Mutating a nanobody against bacterial ribonuclease P protein

A surface that mixes lysines and arginines with exposed hydrophobic side chains poses a chemical problem: a binder must accommodate positive charge and cover nonpolar groups within one small footprint. The target here, the protein component of bacterial ribonuclease P, presents such a site across its helices, strands and loops. All structures below are modeled, so every effect on binding is a prediction, not a measurement.

Target sequence: MIGIKVKGSFRFTKKQRITYPQDFRRVMKLGRRLSSQNFVLFLKRNDHLFHRLGVVIKKEIGPATFRNRMKRYLREFFRLHRHQIKGSYDIILMVKKGCSINRYQEAEEELKKLFVI

Starting nanobody (VHH): QVQLQESGGGLVQAGGSLRLSCAASGITSDVIAAAWYRQTPGKQRERIAIILSDDLTIYVDSVKGRFTISRDDAKNTMYLQMNSLIPEDTAVYYCNLLGRENSDLDEFWGRGTQVTVSS

Backbone model:
Amino acid sequence: MIGIKVKGSFRFTKKQRITYPQDFRRVMKLGRRLSSQNFVLFLKRNDHLFHRLGVVIKKEIGPATFRNRMKRYLREFFRLHRHQIKGSYDIILMVKKGCSINRYQEAEEELKKLFVI
Amino acid sequence: QVQLQESGGGLVQAGGSLRLSCAASGITSDVIAAAWYRQTPGKQRERIAIILSDDLTIYVDSVKGRFTISRDDAKNTMYLQMNSLIPEDTAVYYCNLLGRENSDLDEFWGRGTQVTVSS
């Protein structure tokens, strides 16, 4: 029986980030835009057979401690839930000014609704 | 208008260290990512390190473990700490910034700083 290679999956998932300027441009200009109280979501189908994540957290949304907490929430959400998002997308998540999220569970609930999962 | 200025380059013996700085002026409100590239004569410019909006860093294999990208948001400055330098690291090093201005995404480039590693 062939076991699951956990290390390989973890490293591959960590590398599934949008990093090239042309990819950010393509998703933000040509992708589908969805919005919630605290987040903006851009989605563009890709041909990678897996999702890729870009995160945009502006300095103006709050102090460094708040921004760092939001970074952790978005990364944790994607790590835990990416397989529940059907299809294969380049995904950009932006945190809105005035974001009222205080706990991971609040971010999780809002994002699940936004992704329809 | 965003302008990037690299500093900290120079001549160093193999095994040595350098710290490159990239100071940004004319600051945009939305910095998406910041990166270091390098270019040797006759070759294409290659991205060697990137720091994303959520502080995730990614390196090419040839510099992983030796180079560290970082930033200081208060000073609007990005850094590249280069340790255990080898002659193959000899190149012009460029800083690069992906920003959002007036609803559009733009790339900005510094003029470059030379790093020369002698054997």
């Amino acid at each position: 029986m062939i076991g699951i290679k956990v290390k390989g999956s973890f490293r591959f998932t960590k590398k599934q980030r949008i990093t090239y300027p042309q990819d950010f441009r393509r998703v933000m200009k040509l992708g589908r835009r969805l919005s919630s109280q605290n987040f903006v979501l851009f989605l563009k189908r890709n041909d990678h057979l897996f999702h890729r994540l870009g995160v945009v957290i502006k300095k103006e949304i709050g102090p460094a401690t708040f921004r760092n907490r939001m970074k952790r929430y978005l990364r944790e959400f994607f790590r835990l839930h990416r397989h529940q998002i059907k299809g294969s997308y380049d995904i950009i998540l932006m945190v809105k000014k005035g974001c009222s999220i205080n706990r991971y569970q609040e971010a999780e609930e809002e994002l699940k609704k936004l992704f329809v999962i | 208008q965003v302008q990037l200025q690299e500093s900290g380059g120079g001549l160093v013996q193999a095994g040595g260290s350098l710290r490159l700085s990239c100071a940004a002026s004319g600051i945009t409100s939305d910095v998406i990512a910041a990166a270091w590239y390098r270019q040797t004569p006759g070759k294409q410019r290659e991205r060697i390190a990137i720091i994303l909006s959520d502080d995730l860093t990614i390196y090419v294999d040839s510099v992983k473990g030796r180079f560290t990208i970082s930033r200081d948001d208060a000073k609007n400055t990005m850094y590249l700490q280069m340790n255990s330098l080898i002659p193959e690291d000899t190149a012009v090093y460029y800083c690069n910034l992906l920003g959002r201005e007036n609803s559009d995404l733009d790339e900005f480039w510094g003029r470059g700083t030379q790093v020369t590693v002698s054997s």

Residues are numbered sequentially along each chain, not by an antibody scheme. Every mutation is in the nanobody, whose binding loops are CDR1, CDR2 and CDR3. Each candidate is made from, and compared with, the working design, meaning the best so far.

1. What does Leu105→Glu in CDR3 do to binding? Result: Predicted affinity falls sharply. Leu105 lies against Phe24, Arg25 and Met28 on a target helix, whereas the glutamate version cannot be placed reliably on the target. Arg25 might seem to invite an acid, but the leucine probably serves as a fitted nonpolar cover for this patch. Leu105 stays.

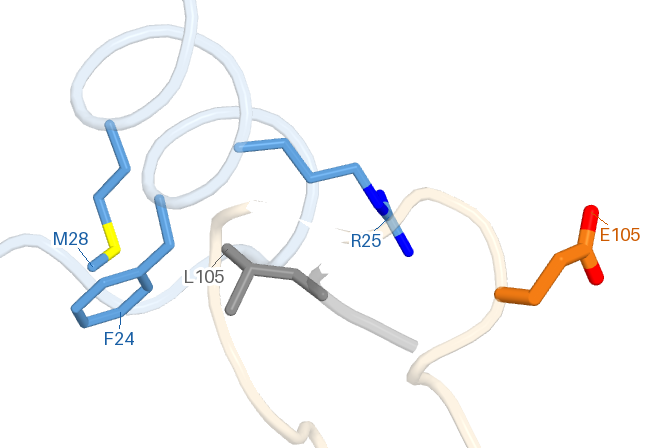
Leu105→Glu is overlaid on the earlier pose by target Phe24, Arg25 and Met28, with the old side chain gray, the new one orange and target residues blue. In every panel, a dashed line is a polar contact in that particular model; only those that persist from model to model count as bonds in the text.

2. How does Asp30→Glu in CDR1 fare? Result: It ranks far lower and is dropped. Asp30 touches target Lys58 and forms a salt bridge with it, while sitting near the like charge of target Glu60. With glutamate, no dependable binding arrangement emerges. The charge is unchanged, so the extra length may be the difficulty, though the contacts do not establish this.

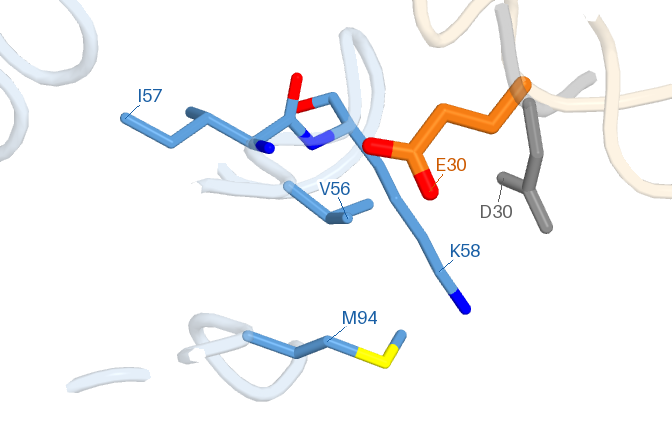
Asp30→Glu is laid onto the earlier pose near target Val56, Ile57, Lys58 and Met94.

3. What follows from Leu98→Val in CDR3? Result: The candidate is much less likely to bind, by the model. Leu98 rests against target Pro21 and Phe24, and with valine the position of the nanobody becomes uncertain. Valine is also hydrophobic, but it is shorter and may not reach those rings. The leucine is retained.

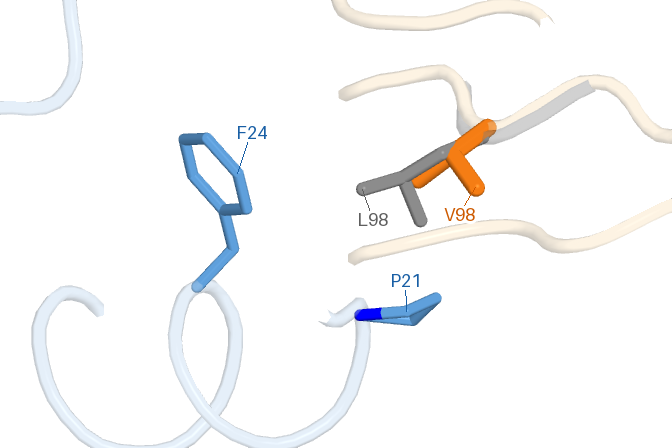
Leu98→Val is superimposed on the earlier pose beside target Pro21 and Phe24.

4. What is the effect of Leu52→Ile in CDR2? Result: The mutation is predicted to be very harmful and is set aside. Leu52 contacts Arg17 and Thr19 in a target loop, while its isomer yields no trustworthy complex. Isoleucine has the same volume but branches nearer the backbone, which suggests that this spot needs leucine's particular shape.

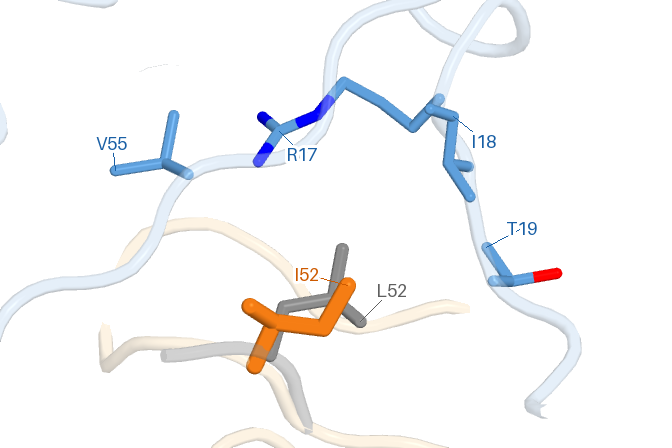
Leu52→Ile is overlaid on the earlier pose with target Arg17, Ile18, Thr19 and Val55.

5. Where does Ser103→Tyr in CDR3 rank? Result: It ranks lower, so the working design is unchanged. Ser103 makes no consistent contact with the target, and the tyrosine version has no well-defined binding mode. A broad, rigid ring may be awkward here, but no lost serine contact explains the decline.

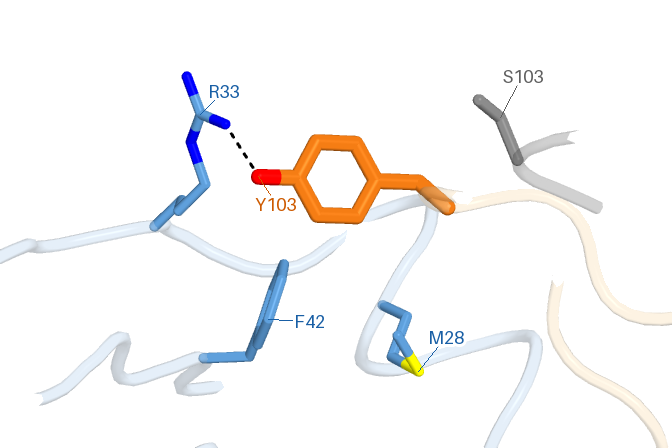
Ser103→Tyr is shown near target Met28, Arg33 and Phe42.

6. How does the model respond to Leu105→Phe in CDR3? Result: Predicted affinity falls steeply, and the candidate is discarded. In place of leucine's fit against target Phe24, Arg25 and Met28, there is no convincing docked arrangement. Phenylalanine keeps the position nonpolar, so hydrophobicity alone seems insufficient, and size and shape probably matter too.

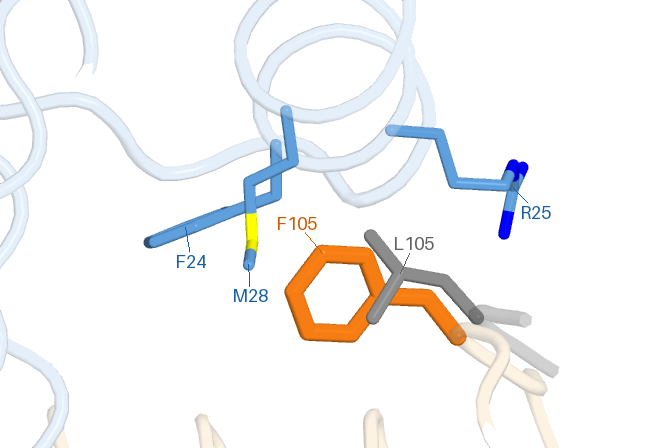
Leu105→Phe appears beside target Phe24, Arg25 and Met28.

7. What happens with Arg100→Met in CDR3? Result: The mutation is predicted to strengthen binding. Arg100 touches target Met28 but holds its positive charge close to target Lys58. Methionine keeps the Met28 contact and also settles against target Val56, Lys58 and Met94. Relief of repulsion and better nonpolar contact are both plausible causes, and this mutation cannot separate them. Met100 enters the working design.

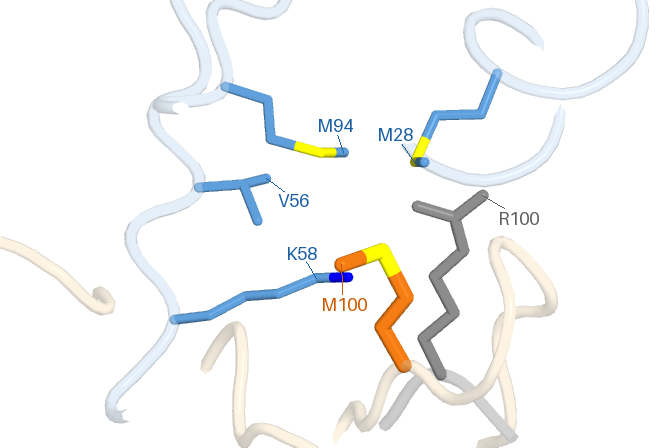
Arg100→Met is shown among target Met28, Val56, Lys58 and Met94.

8. What does Ser103→Met in CDR3 do? Result: Predicted affinity rises, and Met103 is carried forward with Met100. Serine only grazes target Met28, whereas methionine lies against it and reaches Met94 on a target strand. Elsewhere, a hydrogen bond from nanobody Ser53 shifts from the backbone of target Val55 to that of Ile57. A flexible nonpolar chain may fit where tyrosine's ring does not, although tyrosine was tried with Arg100 still present.

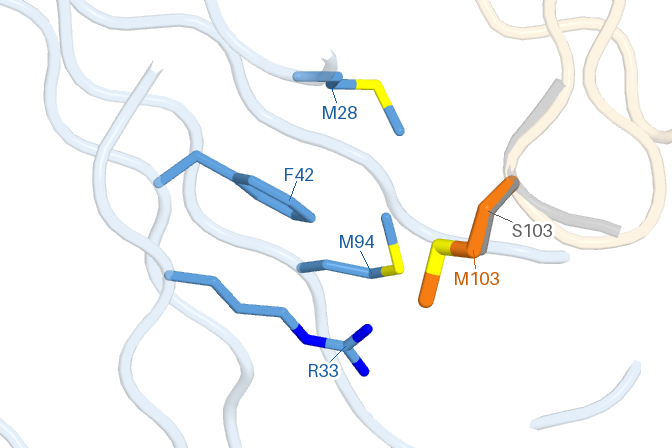
Ser103→Met is drawn with target Met28, Arg33, Phe42 and Met94.

9. How does Tyr59→Arg in CDR2 compare? Result: It is predicted to be harmless, ranking about level with the working design. Neither side chain makes lasting contact with the target, which probably explains why even an added positive charge matters so little. With no gain, Tyr59 stays.

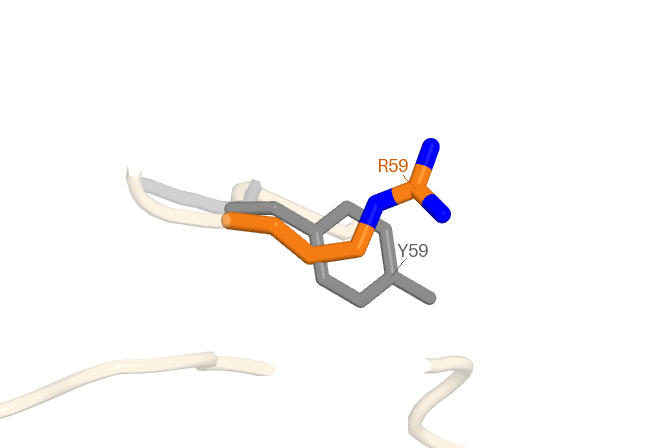
Tyr59→Arg is shown with no target residue close enough to draw.

10. What comes of Glu107→Leu in CDR3? Result: The mutation is predicted to weaken binding and is not kept. Glu107 touches target Pro21 and forms a salt bridge with target Arg25. Leucine contacts target Pro21, Gln22 and Arg25 but cannot pair charges. Nanobody Ala33 and Ala35 now meet Pro21, and Asp30 regains its bridge to target Lys58. However, nanobody Ile32, Arg47 and Leu52 lose their packing with target Phe24, Thr19 and Arg17, respectively. This wider rearrangement may matter as much as the missing charge.

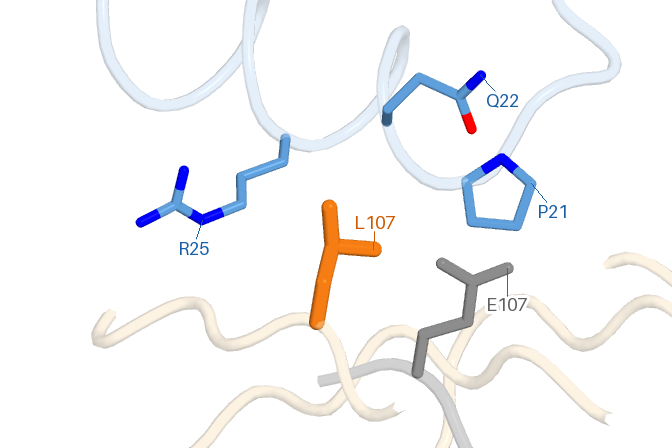
Leu107, from the mutation Glu107→Leu, is shown by target Pro21, Gln22 and Arg25.

11. Where does Leu52→Ser in CDR2 leave the design? Result: It ranks far lower, and Leu52 remains. The leucine lies along target Arg17 and Thr19, while the serine version finds no reliable placement. Small, polar serine presumably leaves that surface uncovered. Together with the isoleucine result, this points to a need for both bulk and a particular shape.

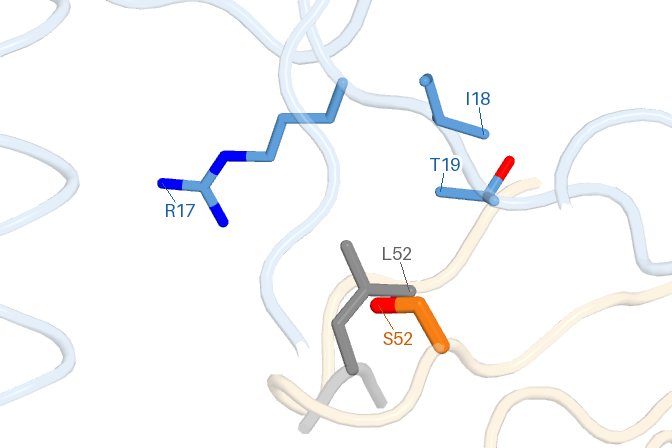
Leu52→Ser appears next to target Arg17, Ile18 and Thr19.

12. What is the outcome of Asp54→Glu in CDR2? Result: The candidate is far less likely to bind, by the model, and is dropped. Asp54 forms salt bridges with target Arg17 and Arg75 and nestles against target Val55, Lys71 and Arg75. Glutamate holds no stable contact with the target. Nanobody Ser53 also loses its hydrogen bond to the target's Ile57 backbone, and Met103 parts from target Met28. The charge is the same, so the site appears to need it at aspartate's shorter reach.

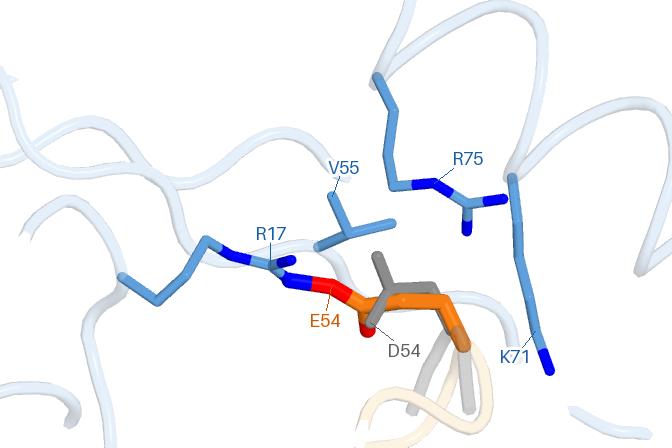
Asp54→Glu is shown among target Arg17, Val55, Lys71 and Arg75.

13. How does Asp54→Val in CDR2 fare? Result: Predicted affinity falls a long way, and Asp54 stays. Valine cannot reproduce aspartate's salt bridges to target Arg17 and Arg75, and the model settles on no clear complex. Being compact is apparently not enough in this positively charged spot.

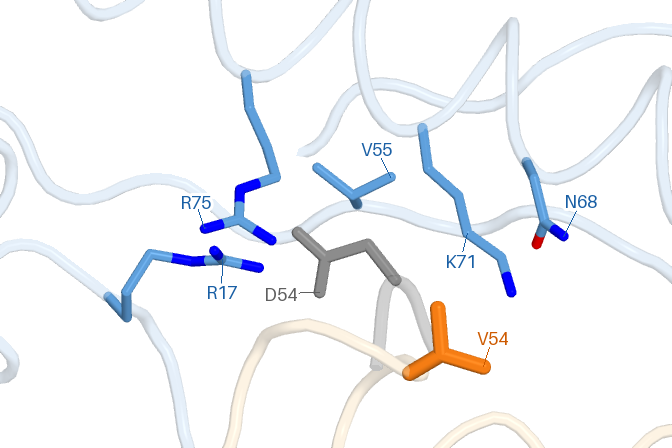
Asp54→Val is laid onto the earlier pose with target Arg17, Val55, Asn68, Lys71 and Arg75.

14. What is predicted for Asp54→Thr in CDR2? Result: It is predicted to weaken binding greatly and is set aside. Threonine offers a hydroxyl but no charge for target Arg17 and Arg75, and the binding geometry is again unresolved. Taken together, the substitutions here suggest that short length and negative charge are needed at once.

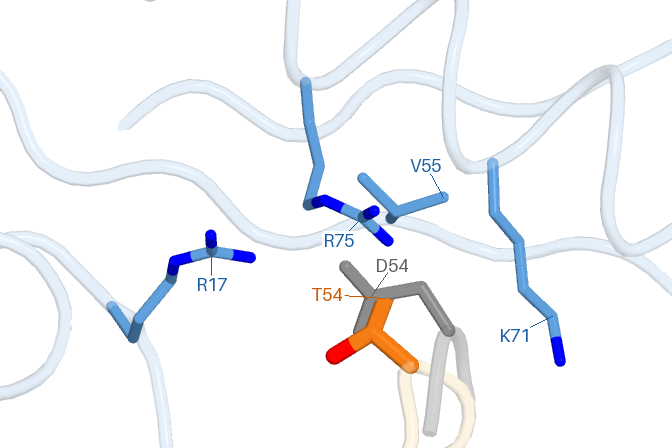
Asp54→Thr is drawn beside target Arg17, Val55, Lys71 and Arg75.

15. What does Leu105→Asp in CDR3 do? Result: The mutation is predicted to be strongly harmful, so Leu105 is kept. Leucine's contacts with target Phe24, Arg25 and Met28 give way to a complex too uncertain to interpret. Aspartate, like glutamate, would bring charge against a largely nonpolar patch, and a nearby arginine does not seem to compensate.

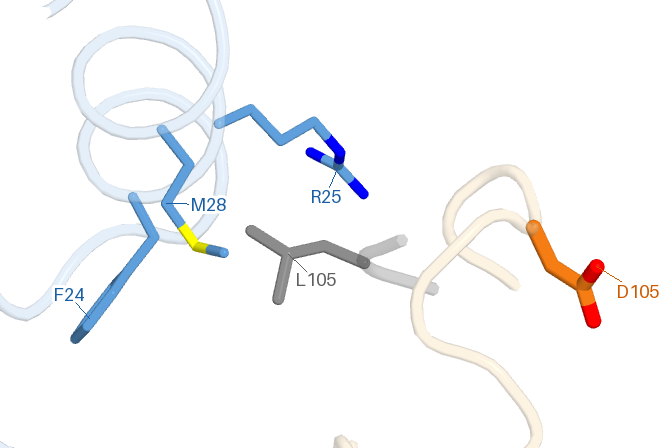
Leu105→Asp is superimposed on the earlier pose by target Phe24, Arg25 and Met28.

16. Where does Asp30→Ala in CDR1 rank? Result: It ranks about the same, and the working design keeps Asp30. By this stage the aspartate touches target Lys58 without a steady salt bridge, and alanine preserves that contact. Nanobody Asn76 gains a hydrogen bond to target Lys59, while Ser53 switches its bond from the target's Ile57 backbone to that of Val55. The charge at position 30 thus looks dispensable here, consistent with length being glutamate's problem.

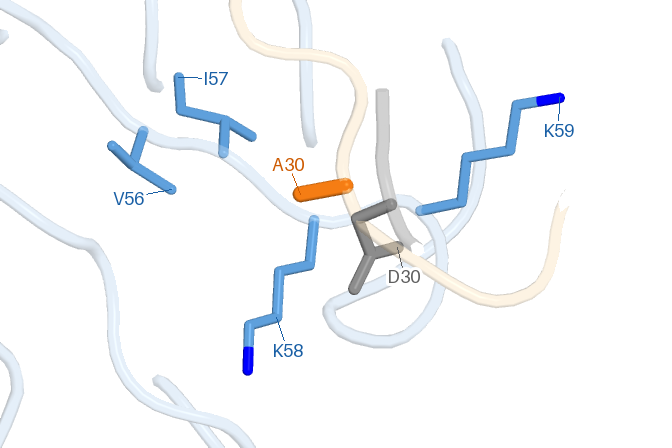
Asp30→Ala is shown near target Val56, Ile57, Lys58 and Lys59.

17. What is the effect of Ala33→Phe in CDR1? Result: The mutation is predicted to be helpful and joins the working design. Alanine has no regular contact with the target, whereas the phenylalanine ring meets target Thr19, Tyr20, Pro21 and Phe24, where a loop runs into a helix. It probably fills vacant space with nonpolar surface. The gain comes even though nanobody Glu107 loses its salt bridge to target Arg25, so that bridge does not appear essential.

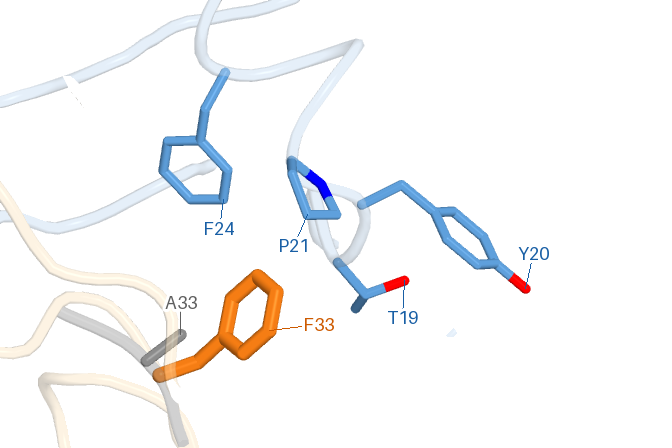
Ala33→Phe appears against target Thr19, Tyr20, Pro21 and Phe24.

The best design overall combines Ala33→Phe, Arg100→Met and Ser103→Met. It ranks far higher than the starting nanobody, and its predicted interface is of moderate confidence.

Final sequence: QVQLQESGGGLVQAGGSLRLSCAASGITSDVIFAAWYRQTPGKQRERIAIILSDDLTIYVDSVKGRFTISRDDAKNTMYLQMNSLIPEDTAVYYCNLLGMENMDLDEFWGRGTQVTVSS

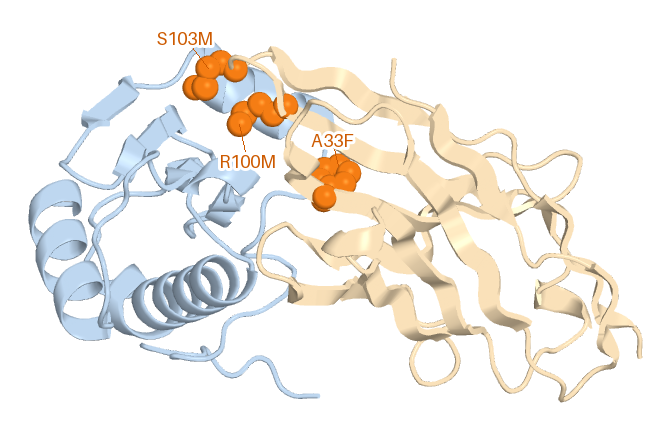
The whole final complex shows the target in pale blue and the nanobody in pale orange, with side chains that differ from the start as orange spheres.

What, then, does this target want from a binder? The predictions favor well-fitted nonpolar side chains over its hydrophobic surface. Nanobody Phe33 and Leu98 cover target Pro21 and Phe24, and Leu105 lies along target Phe24, Arg25 and Met28. Flexible Met100 and Met103 meet target Met28 and Met94, with Met103 also reaching target Phe42 in the final model.

On the basic part of the site, the predictions favor a short acid at nanobody position 54, which in the final model pairs with target Arg17 and sits against Lys71 and Arg75. Leucine is preferred at position 52, beside target Arg17 and Thr19. Nanobody Arg47, Ser53 and Asp55 add polar contacts with target Thr19, the Ile57 backbone and Lys71, respectively, though their importance is untested.

The predictions argue against a positive charge at nanobody position 100, acids or phenylalanine at 105, tyrosine at 103 and leucine at 107. Position 59 tolerates arginine, and position 30 accepts alanine but not glutamate. Seemingly conservative swaps deserve particular caution, since lengthening Asp30 or Asp54, shortening Leu98 and rebranching Leu52 each lower predicted affinity sharply.